Scientist: The target is a phosphoribosyltransferase domain-containing protein from an Oscillospiraceae bacterium.

Target sequence: MITLINRVSLYDFFRTAASAIAPNRCPFCGRIIAAEKFYCESCPEFLPFITKPVSPPENVSRLYACCFYRQRARDAVLRLKYGNEFYSADAFALMISQKLKDVKADVIVPVPSSRKSVKSRGFTTAEVIGKRVGMRVGIPMIKALGANREKKEQKGLSAKKRIINAQNAFFVKEKSAVCGKRVILLDDVCTTGATLSAAAELLLKAGAADVAAAVFAKTVSCGEIDLTRKKYRLHG

Starting minibinder: MEEARRAFQRMVARYFRGEPLDDELREALKRMLRSFDERSLDALLSFLESLRGYNEDSYRRYRRDVIELYREAQRERR

Predicted starting complex, target first:
Amino acid sequence: MITLINRVSLYDFFRTAASAIAPNRCPFCGRIIAAEKFYCESCPEFLPFITKPVSPPENVSRLYACCFYRQRARDAVLRLKYGNEFYSADAFALMISQKLKDVKADVIVPVPSSRKSVKSRGFTTAEVIGKRVGMRVGIPMIKALGANREKKEQKGLSAKKRIINAQNAFFVKEKSAVCGKRVILLDDVCTTGATLSAAAELLLKAGAADVAAAVFAKTVSCGEIDLTRKKYRLHG
Amino acid sequence: MEEARRAFQRMVARYFRGEPLDDELREALKRMLRSFDERSLDALLSFLESLRGYNEDSYRRYRRDVIELYREAQRERR
């Protein structure tokens, strides 16, 4: 629709106009880049893009992921978590939006984070990325999940306990926002998939019609078996 | 158009310095916002939200001020 196109165009205009005040930087290498760019011309050659469908975590119908979580992709995620480079989130959102180009969904739900590193800012990386993705693909973001207060006992945080801890990490804040809806769960990274699986289970129990997930990066072990030979250079 | 772009860029510069809007800039921004509809305002507010991590106190002030100026501009439509 005209309004969605105009809103994205206006957002990009503001982003570009602001770069005259604060230089635009590549999120992957930190080099100063032209105002309208999202990353430098060199870094895509070194990004571990994912070009094939990946196995989704349990309860997730499809996982959309842009890169494997290593090398410059990992470094870029770490820079965004420190919150110093606003353009990093725009680049991630652009790339995720391209993966979601033909996906039909009704709402984006960011995974809440209980990680201490982002709590002090009053926002999460997933919220920042998810808002921008929603703007670009025309799907509203709703913060339908909340994070429980931590009850982490020092019972050894073995891999087996991660599923149980993830199952208790979240609660549904607004069932009406997801009931009957096709949901895209959004996060910055998928590692074991336990977080996405637990969040998706809660959303399905709340009546979501479908829960897919979108992340910027995933690890090789995130429920994935088929990531064989072409990990390094994967452009379609 | 030129005036609107300069007003926006001045706003961003003051944002990064942690400075409040001054009276001259408030008037220039109000003139810019007079031509906005709700979707244009949402795009501007979404952009400010993207700067939140740089300065949370400035973000809260500017978001409030921009919304207030938008409402004033809409009431004063001429």

No affinity measurements support what follows, as structures and outcomes alike are computed predictions.

What does R39→D do in the binder's third helix?

Colleague: It scores above the start and becomes the running best. The arginine hydrogen-bonds to the target's T3, while the aspartate only grazes the target's R7. So faint a contact explains little, but trading a positive charge for a negative one probably suits the neighborhood of that arginine.

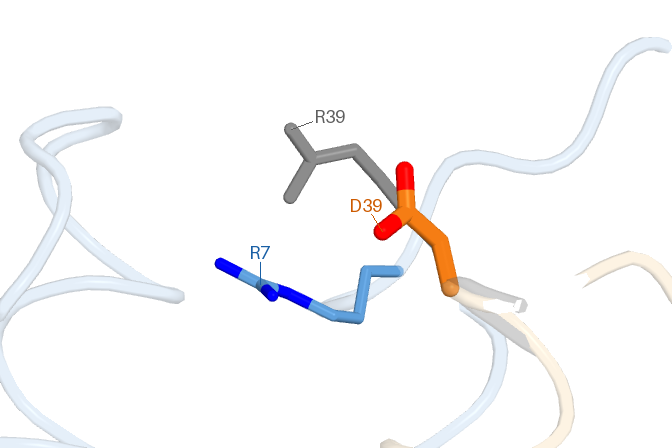
R39→D near the target's R7, with the old binder laid onto the new pose, the old side chain gray, the new one orange and target residues blue. Each close-up shows one of several predicted models, with close polar atoms joined by dashes; the text counts only contacts that most of the models share.

Scientist: And Y59→R, in the fourth helix?

Colleague: That variant scores far below the running best. The tyrosine has no lasting contact with the target, yet with arginine the complex cannot be placed reliably. Contacts don't explain this, though the ring may support the binder's own fold.

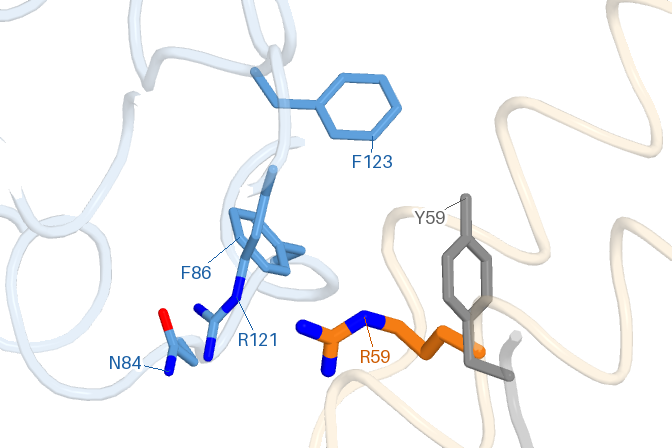
Y59→R laid onto the earlier design's pose, with the target's N84, F86, R121 and F123.

Scientist: How does E49→F fare in the third helix?

Colleague: Far below the running best. The glutamate brushes the target's F86, V128 and R132. Phenylalanine rests against V128, but the binder's A43 loses the target's L10. An acid probably fits better than a bulky, nonpolar ring so near the positively charged R132.

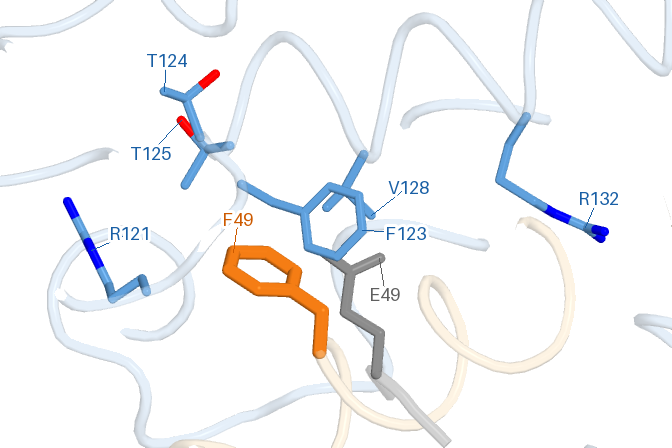
E49→F with the target's F123, V128 and R132.

Scientist: What about L44→V, in the same helix?

Colleague: It scores below the running best. Both side chains meet the target's F14. Elsewhere, the binder's F16 and F36 pick up the target's I21 and L10, respectively, but the binder's F8 loses the target's A17 and A18. The shorter, branched valine may disturb how the binder's helices sit together.

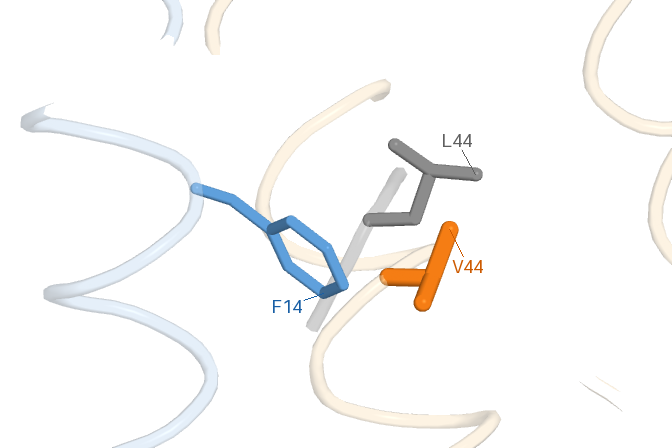
L44→V beside the target's F14.

Scientist: Where does F47→I land, a turn further along?

Colleague: Far below the running best. Phenylalanine lies against the target's Y11, F14, R15 and A18. Isoleucine no longer reaches A18, and the pose shifts. The binder's F36 gains the target's L10, but its V12 and A13 lose the target's A18 and I21. Isoleucine is hydrophobic too, so its shorter reach and branching near the backbone are likelier causes.

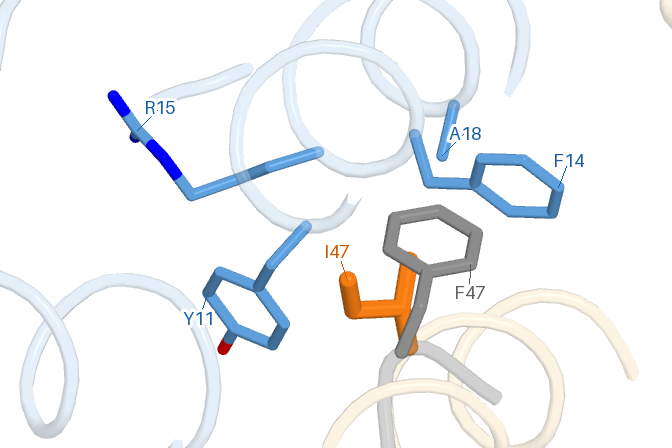
F47→I among the target's Y11, F14, R15 and A18.

Scientist: And S50→N, also in the third helix?

Colleague: This one scores about level, so serine stays. Serine touches the target's Y87, whereas asparagine hydrogen-bonds to Y11, D90 and R132 and leans on F86. The new bonds bring no evident gain, perhaps because they replace bonds to water.

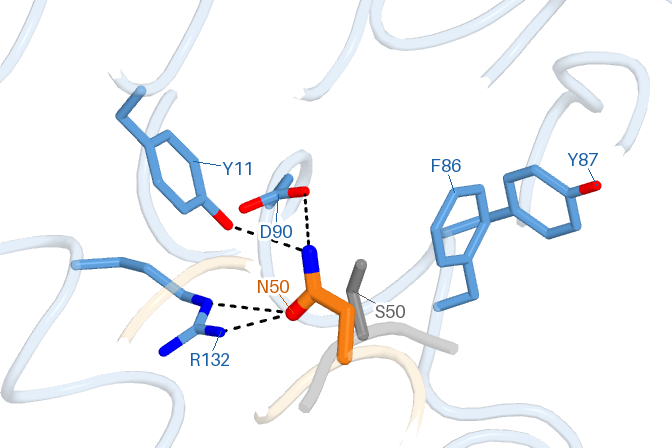
S50→N with the target's Y11, F86, Y87, D90 and R132.

Scientist: What happens with F47→M?

Colleague: It roughly ties the running best and isn't carried forward. Methionine keeps the target's Y11, F14 and R15 and trades A18 for F86. The binder's V12 also loses A18, while its F16, M32 and S50 gain the target's I21, F14 and Y11, respectively. Losing A18 therefore can't alone explain the isoleucine result. A long, flexible, nonpolar chain seems able to replace the ring.

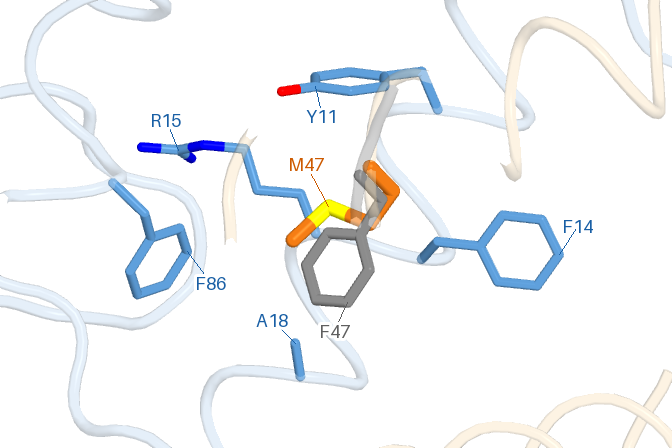
F47→M among the target's Y11, F14, R15, A18 and F86.

Scientist: How about A43→V, a turn earlier?

Colleague: The variant scores above the running best and takes its place. Alanine already touches the target's R7, L10 and Y11, and valine extends that to F14. Its extra methyl groups plausibly fill spare room against this largely hydrophobic face of the target helix.

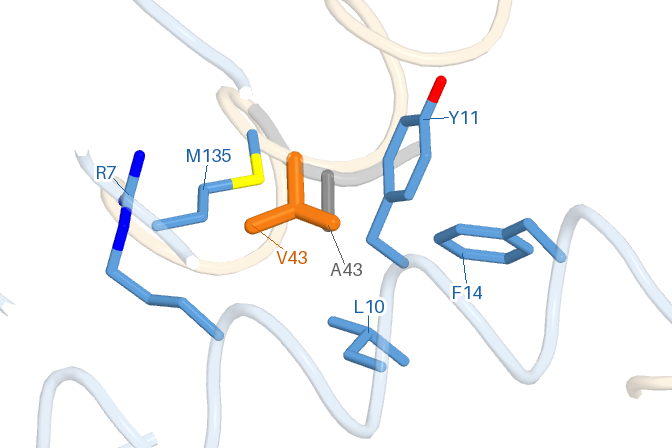
A43→V with the target's R7, L10, Y11 and F14.

Scientist: What comes of S40→Q, near the start of the third helix?

Colleague: No real change, and serine is retained. It only skims the target's L10, while glutamine lies against it. A polar amide probably has little to gain from meeting a leucine.

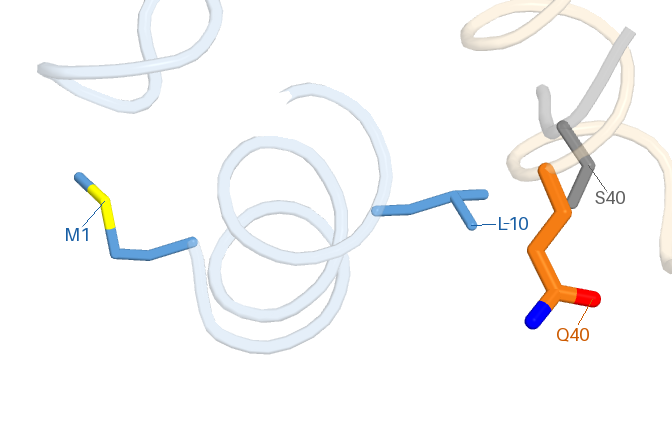
S40→Q near the target's M1 and L10.

Scientist: And F36→Y, in the loop before that helix?

Colleague: The two score about the same, so phenylalanine remains. Either ring sits against the target's F14, and the added hydroxyl appears to neither help nor interfere.

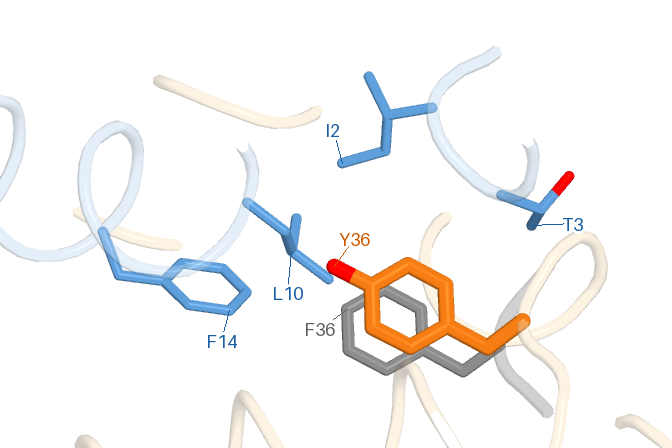
F36→Y with the target's I2, T3, L10 and F14.

Scientist: What does D39→Y do?

Colleague: It scores far below the running best. In that design, the aspartate forms a salt bridge and a backbone hydrogen bond with the target's R7. Tyrosine finds no stable partner, and the binder's D42 loses its own bridge to R7. Together with the arginine result, this suggests that negative charge here helps hold R7 in place.

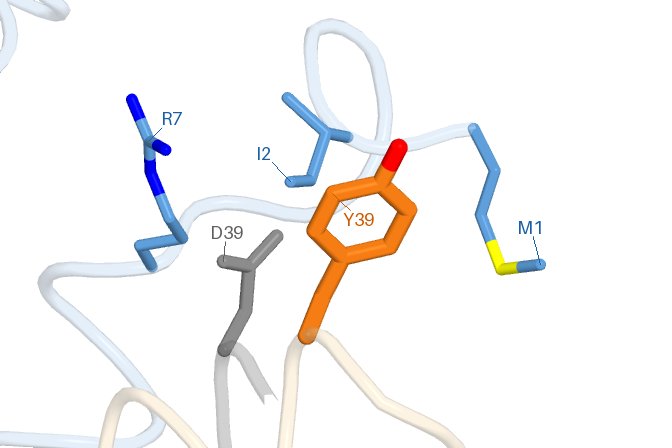
D39→Y near the target's M1, I2 and R7.

Scientist: How does S50→T compare?

Colleague: About even, so it isn't adopted. Serine now hydrogen-bonds to the target's Y11 and R132, and threonine exchanges those bonds for packing against F86 and R132. As with asparagine, the site seems to accept a small polar residue without requiring particular bonds.

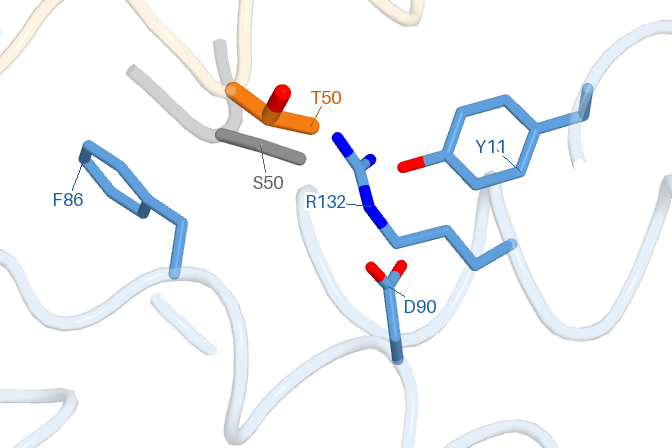
S50→T with the target's Y11, F86, D90 and R132.

Scientist: And F47→Q?

Colleague: It falls far below the running best. Phenylalanine covers the target's Y11, F14, R15 and A18, but glutamine yields no trustworthy pose from which to read contacts. It is about as long as methionine, so its polarity is the likely problem on this mostly nonpolar patch.

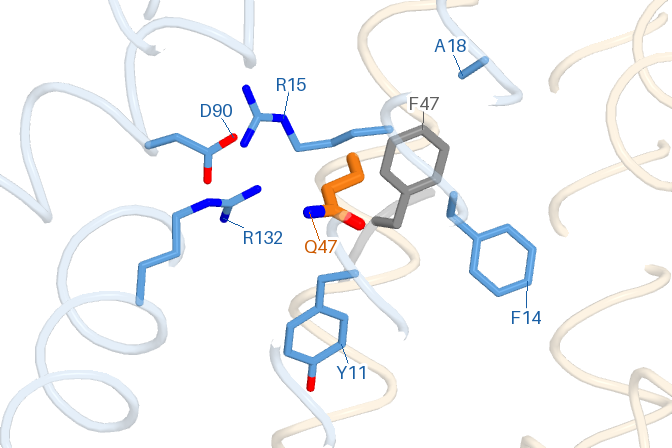
F47→Q with the target's Y11, F14, R15 and A18.

Scientist: What about S40→N?

Colleague: It comes out level with the running best, which stands. Like glutamine, asparagine turns serine's glancing touch on the target's L10 into fuller contact, with no apparent benefit.

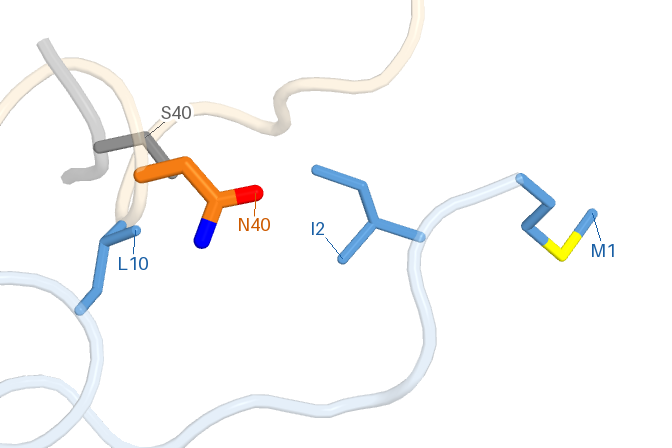
S40→N near the target's M1, I2 and L10.

Scientist: How does Q9→V do in the first helix?

Colleague: That swap scores below the running best. Glutamine rests on the target's A17 and hydrogen-bonds to its backbone. Valine meets F13, T16 and A17, and the binder adopts a different pose. Its side chain cannot make that bond, which may be what keeps the first helix aligned.

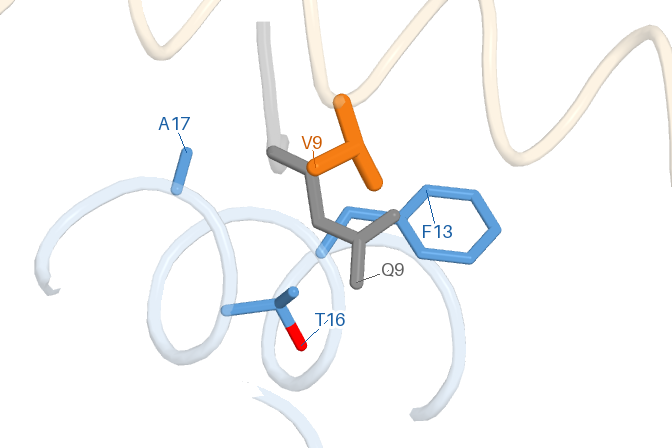
Q9→V with the target's F13, T16 and A17, the old binder laid onto the new pose.

Scientist: And S46→I, in the third helix?

Colleague: It scores above the running best and replaces it. Serine touches the target's K131 and makes a backbone hydrogen bond with R132. Isoleucine keeps that bond and nestles against Y11 and R132, while the binder's E49 gains a salt bridge to K131. Covering the tyrosine ring and the nonpolar stem of the arginine probably helps, as may the new bridge.

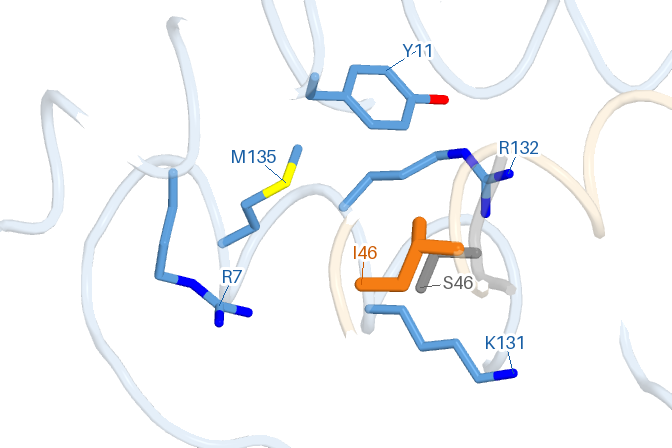
S46→I with the target's Y11, K131 and R132.

Scientist: Which design is best overall?

Colleague: The one carrying R39→D + A43→V + S46→I. It scores far above the start, and its interface is predicted with confidence.

Final sequence: MEEARRAFQRMVARYFRGEPLDDELREALKRMLRSFDEDSLDVLLIFLESLRGYNEDSYRRYRRDVIELYREAQRERR

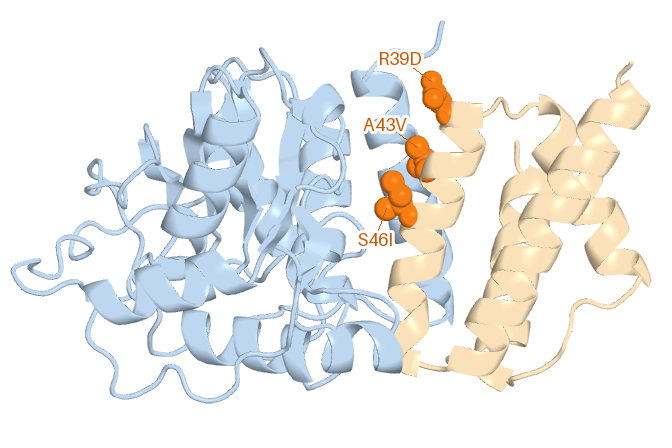
The whole final complex, with the target pale blue, the binder pale orange and the side chains that differ from the start as orange spheres.

Scientist: So what does this target want from a binder?

Colleague: The predictions favor hydrophobic cover for the target's helical face from L10 to I21. Binder position 47 is central and suits phenylalanine or methionine. Valine at 43 and isoleucine at 46 extend the cover around the target's Y11, while leucine at 44 and an aromatic ring at 36 meet its F14. The binder's F8, V12, A13 and F16 cover the far end, though no swap tests them.

Around that core, the predictions favor acids facing the target's positive charges, with the binder's D39 and D42 at R7 and its E49 at K131 and R132. Glutamine at binder position 9 supplies a bond to the target's backbone, and positions 40 and 50 tolerate the polar alternatives tried.

They disfavor isoleucine or glutamine at binder position 47, valine at 9 or 44, and aromatic rings in place of the acids at 39 and 49. Arginine at 59 is also best avoided, even though the tyrosine there makes no lasting contact with the target.